User: Which surface of this alphaproteobacterial nucleotidyltransferase family protein does my nanobody cover?

Target: MTEAVSGRQQAHEPATLTNGRPRRHVRPSVLLERYRNEIRSIVTRHRGANPRVFGSVLRGTDTEDSDLDLLVDPGPGQRMTLFDLSAMFCEIEDLLQIPIDVQTTGGMPTRICEQIEREAQPV

Starting nanobody: QVQLQESGGGLVQAGGSLRLSCAASGSTSGIKIMGWYRQAPGKEREFVAAIGSDRPPLYADSVKGRFTISRDNAKNTVYLQMNSLKPEDTAVYYCAVLDRDSGYRQYWGQGTQVTVSS

Expert: Mainly a helical stretch from target L82 to D94, along with loop residues T18, R79 and T81. Binder I33, Y37, A96, L98 and Q106 surround target F83, while binder E44 and R100 form salt bridges with target R79 and D94, respectively. Numbering is sequential along each chain, with no antibody scheme. All structures and outcomes here are computed predictions about the interface, not measurements.

User: What does A96S+Y104E in the binder do to affinity?

Expert: It sharply reduces predicted affinity. In CDR3, A96 rests against target F83, while Y104 lies on target A87, C90 and E91 and hydrogen-bonds to D94. The mutant has no reliable placement. Glutamate may repel those two acids, but the serine could also contribute.

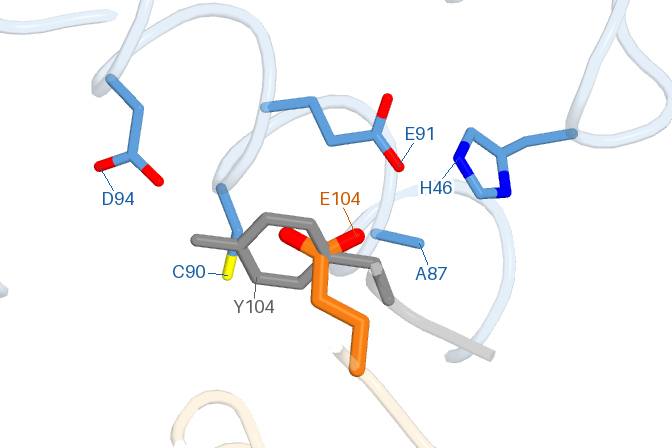
Binder Y104E near target A87, C90, E91 and D94, with the old side chain gray, the new one orange and target residues blue. Only one of the repeated predictions is pictured each time, with dashes for its possible hydrogen bonds; the description keeps to bonds found in a majority of the models.

User: Does R105P damage the interface?

Expert: Yes, predicted binding suffers badly. R105 has no stable target contact, yet the mutant cannot be placed confidently. Proline may distort the CDR3 backbone between two contacting residues.

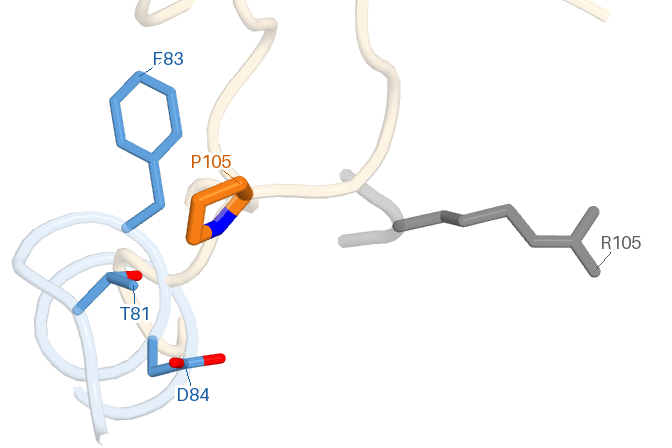
Binder R105P with target T81, F83 and D84.

User: How does Y104N affect the favourability of binding?

Expert: It goes down in the prediction, and the binding arrangement becomes uncertain. Asparagine is probably too short to replace both the ring's packing and its hydrogen bond to target D94.

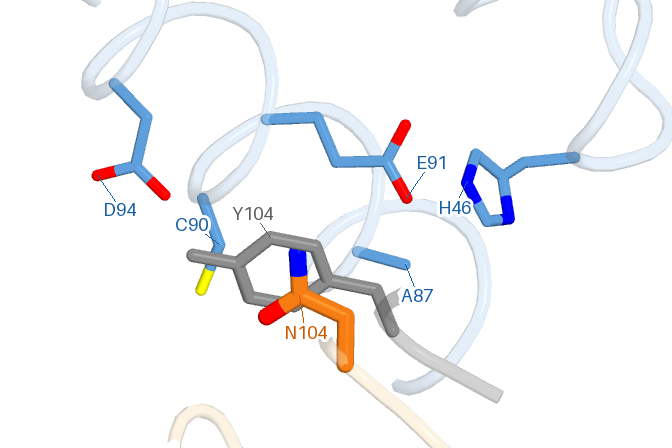
Binder Y104N with target A87, C90, E91 and D94.

User: Does K32S raise, lower or preserve binding?

Expert: It lowers predicted binding. K32 in CDR1 hydrogen-bonds to the backbone of target T18. Serine may not reach that far, though the mutant's contacts are uncertain.

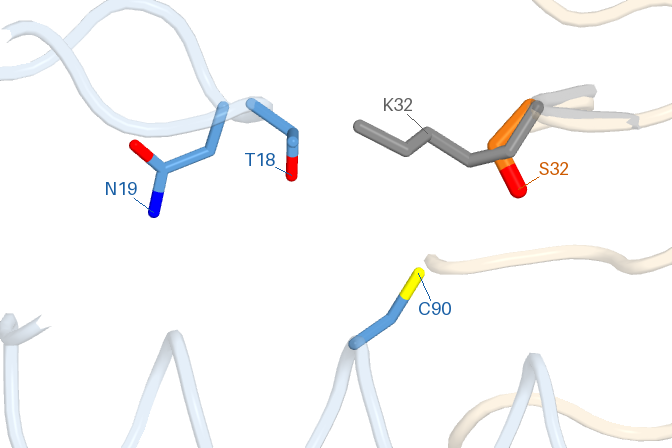
Binder K32S with target T18, N19 and C90.

User: Would I33L+Q106Y help or hurt?

Expert: It is predicted to help, and becomes the best design so far. In CDR1, position 33 trades packing on target F83 for a glancing contact with S86. In CDR3, position 106 stays against target F83, but its hydrogen bond moves from D84 to the F83 backbone. The binder shifts, losing its K32 bond to target T18 and its Y37 packing on target T81. An aromatic neighbour may suit F83, but neither substitution can be credited alone.

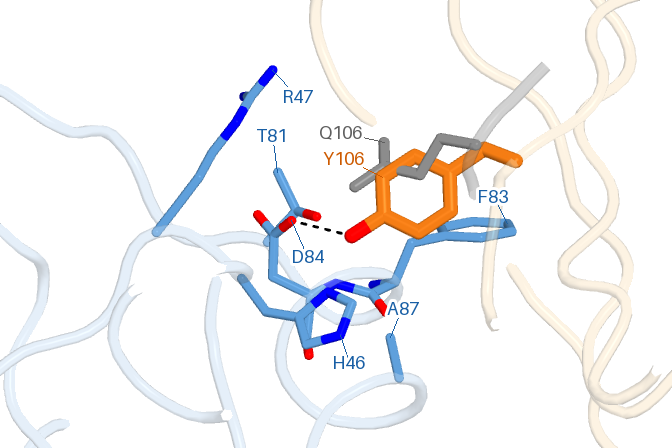
Binder Q106Y with target H46, F83, D84 and A87.

User: On that new background, what does Y104N do to affinity?

Expert: It greatly reduces predicted affinity, leaving no dependable pose. Here Y104 lies against target C90 and E91 and still bonds to D94, so the ring's size and reach again seem important.

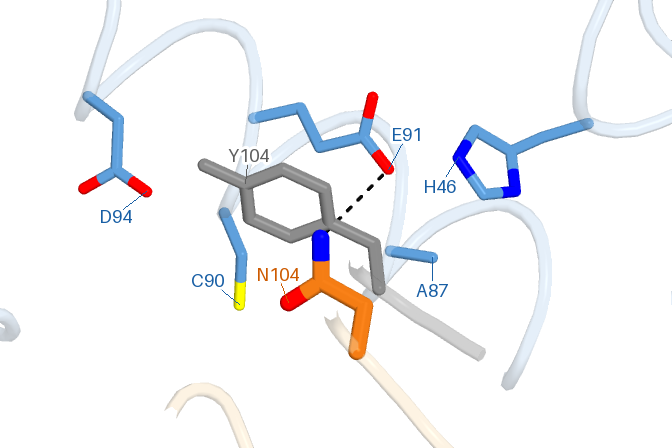
Binder Y104N with target C90, E91 and D94.

User: Does V97T+L98F+R100H damage the interface?

Expert: Yes, binding likely suffers severely. Within CDR3, V97 has no lasting contact, L98 meets target A87, and R100 grazes target D94. Phenylalanine might crowd the helix, but with three changes and no trustworthy pose, the cause is unresolved.

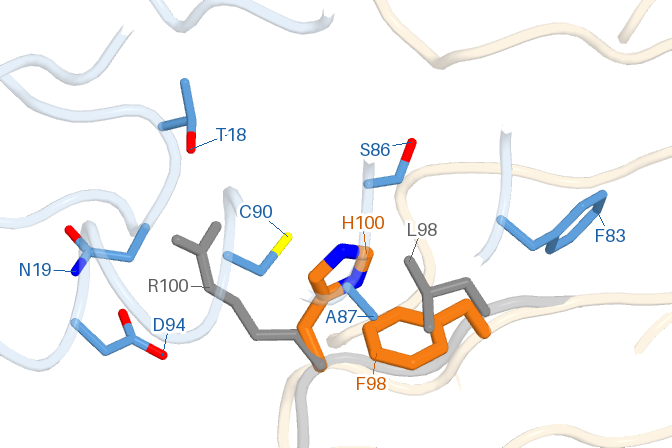
Binder L98F+R100H with target F83, A87, C90 and D94.

User: How is the favourability of binding affected by Y104R?

Expert: It drops steeply in the prediction, with no settled placement. Arginine might seem suited to acidic target E91 and D94, but positive charge apparently cannot replace the tyrosine's fit.

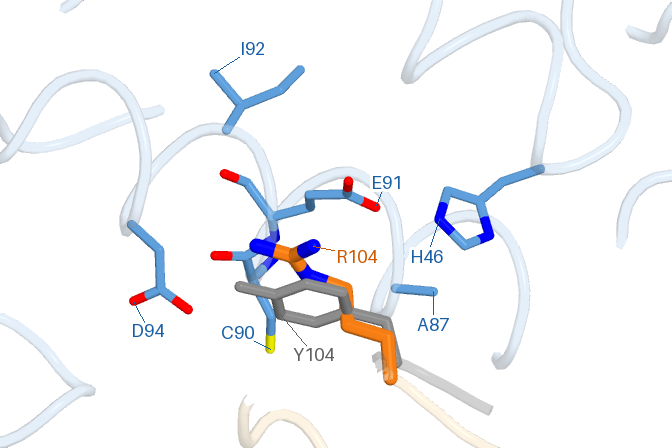
Binder Y104R with target C90, E91 and D94.

User: Does L98A+Y104H raise, lower or preserve binding?

Expert: It lowers modelled binding greatly, and the new contacts are unclear. Both side chains shrink, which may remove packing against target A87, C90 and E91 and the bond to D94.

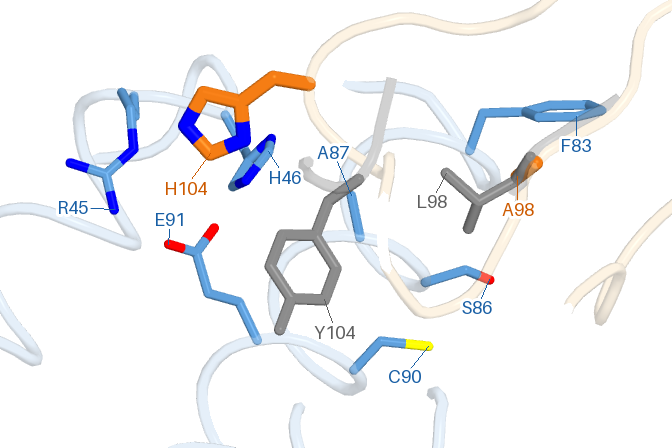
Binder L98A+Y104H with target F83, A87, C90 and E91.

User: Would Y59N+R100L+Y106H help or hurt?

Expert: It is expected to hurt badly. Y59 in CDR2 has no consistent contact, R100 brushes target D94, and Y106 both lies against target F83 and bonds to its backbone. Losing that tyrosine is a plausible cause, but the pose is uncertain and the effects cannot be separated.

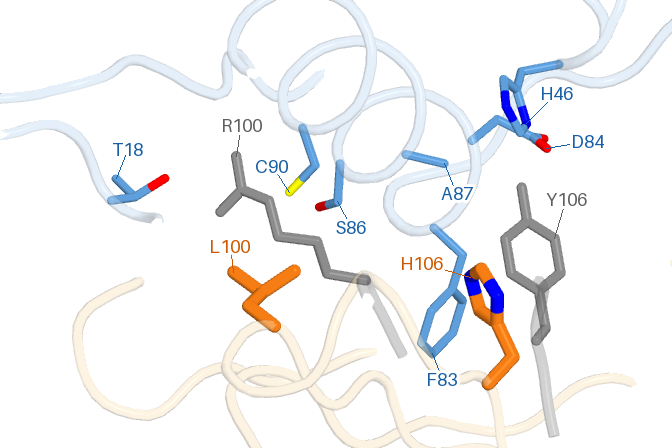
Binder R100L+Y106H with target F83, D84, A87 and C90.

User: What does L33F do to affinity?

Expert: It reduces computed affinity sharply. L33 only skims target S86, yet the mutant finds no convincing placement. There may be too little room for a rigid ring.

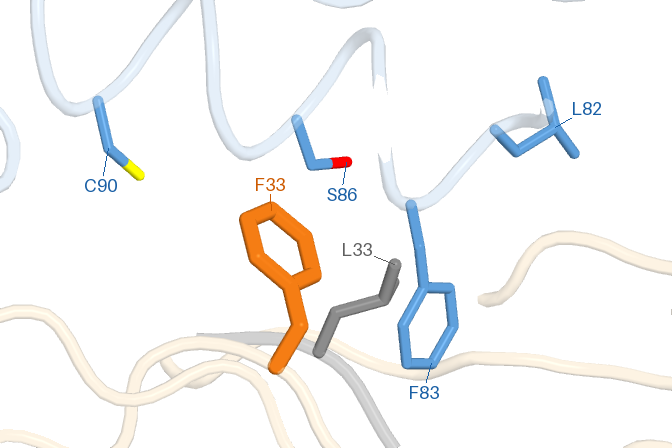
Binder L33F with target L82, F83 and S86.

User: Does Y104G+Y106H damage the interface?

Expert: Yes, predicted binding suffers heavily, and no reliable pose emerges. Glycine removes the side chain that meets target C90, E91 and D94, while histidine alters the partner of target F83. Either could contribute.

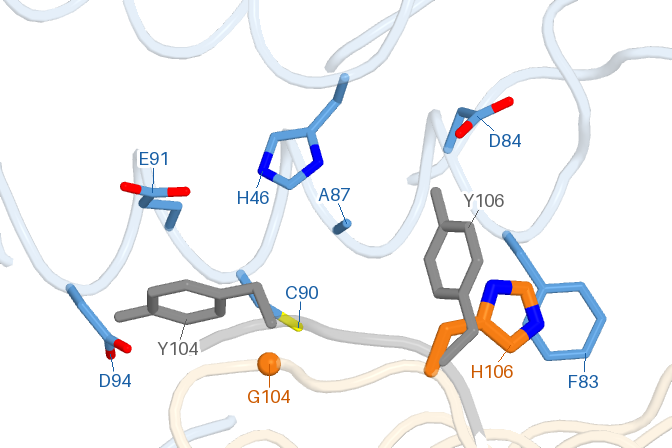
Binder Y104G+Y106H with target F83, C90, E91 and D94.

User: How does M34I affect the favourability of binding?

Expert: It goes up in the prediction, making this the best design so far. Neither side chain at this CDR1 position touches the target consistently, so the contacts do not explain the gain.

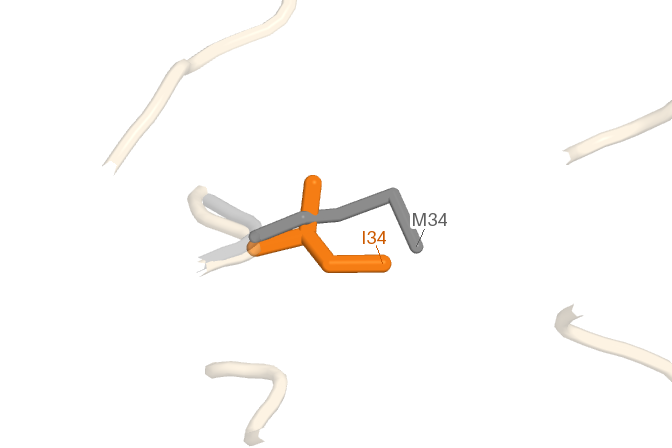
Binder M34I, with no target residue close enough to draw.

User: With I34 in place, does P56K+R100H+Y106T raise, lower or preserve binding?

Expert: It lowers predicted binding. Position 56 in CDR2 still lacks a stable contact, 100 still grazes target D94, and 106 still meets target F83. However, the binder shifts. Its Y37 gains a hydrogen bond to the target L82 backbone, and its L98 and Y104 gain packing on target S86 and A87, respectively. Binder K32 loses a salt bridge to target D94, and binder R55 leaves target F89. Those losses may outweigh the gains.

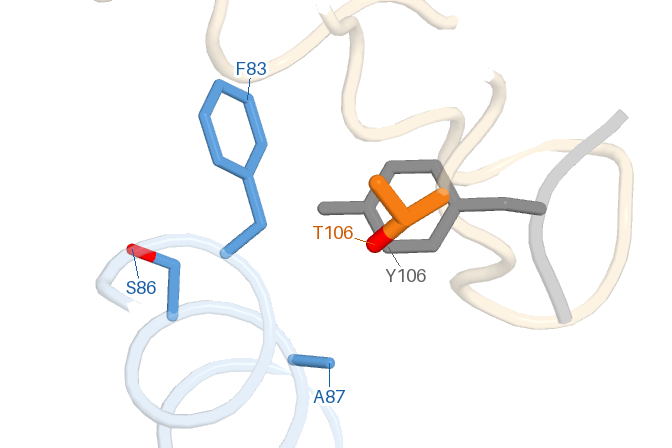
Binder Y106T with target F83, S86 and A87.

User: Would P57T+R105P+Y106Q help or hurt?

Expert: It is predicted to hurt greatly, leaving the placement in doubt. Of the original residues, only Y106 holds a steady contact, with target F83. R105P was harmful alone earlier, so it may be responsible here too.

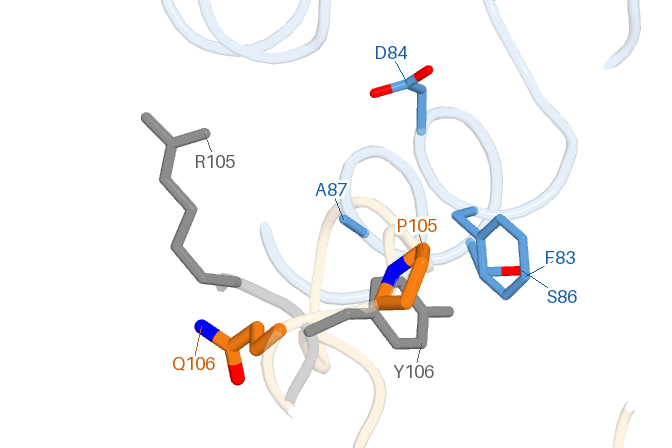
Binder R105P+Y106Q with target F83, D84, S86 and A87.

User: What does G103V do to affinity?

Expert: It cuts predicted affinity severely, with no clear pose. G103 only just reaches target E91. Valine may crowd that spot or disfavour a CDR3 turn that glycine allows.

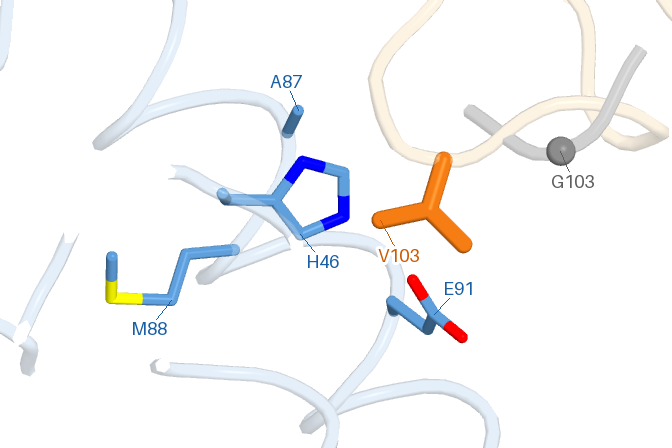
Binder G103V with target H46, A87, M88 and E91.

User: Does I34M+S53R+D54N damage the interface?

Expert: No, it likely benefits binding greatly, and becomes the best design so far. The restored M34 lightly touches target F83. In CDR2, R53 brushes target T18, where serine had no steady contact. Position 54 moves from target N19 to T18, resting against it and hydrogen-bonding to its backbone. Binder Y37, L58 and Y106 also gain packing on target T81, L82 and A87, respectively. Asparagine can donate a side-chain hydrogen bond where aspartate cannot, which may help, but no substitution is isolated here.

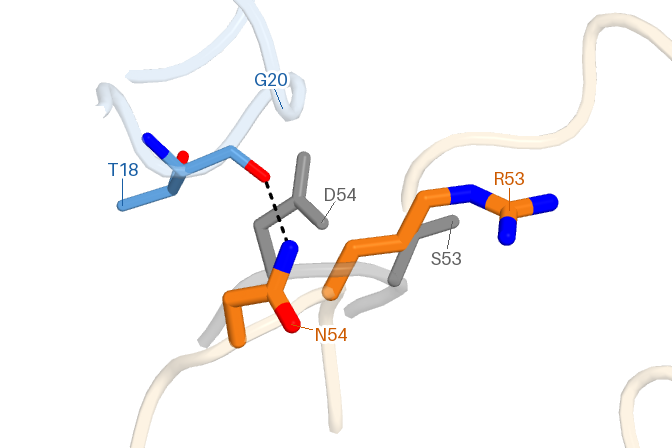
Binder S53R+D54N with target T18 and G20.

User: Which design is best overall, and what does this target want from a binder?

Expert: The best carries I33L+S53R+D54N+Q106Y relative to the start. Its predicted binding is far better, and its interface is modelled with confidence.

Final nanobody: QVQLQESGGGLVQAGGSLRLSCAASGSTSGIKLMGWYRQAPGKEREFVAAIGRNRPPLYADSVKGRFTISRDNAKNTVYLQMNSLKPEDTAVYYCAVLDRDSGYRYYWGQGTQVTVSS

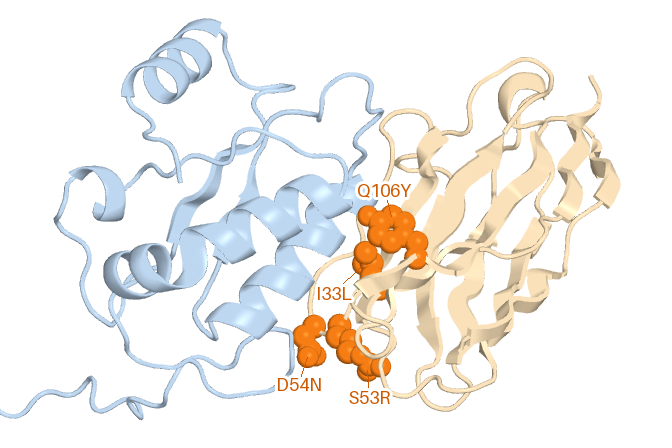
The whole final complex, with the target pale blue, the binder pale orange and side chains that differ from the start as orange spheres.

The predictions favour a hydrophobic cradle around target F83, formed by binder L33, Y37, F47, A96, L98 and Y106, with binder F47 and L58 covering target L82. Polar contacts border it: framework Y37 hydrogen-bonds to target T81, framework E44 pairs with target R79, and binder Y106 bonds to target H46 and D84.

Further along the helix, they favour tyrosine at binder 104, lying against target E91 and bonding to D94, which also pairs with binder K32. In CDR2, the best design has a neutral amide at 54 meeting the target T18 backbone, and R55 lying against target T18 and F89.

The single substitutions argue against asparagine or arginine at binder 104, serine at 32, phenylalanine at 33, valine at 103 and proline at 105. Keeping L98 and Y106 also looks favourable, though that evidence comes only from combined substitutions.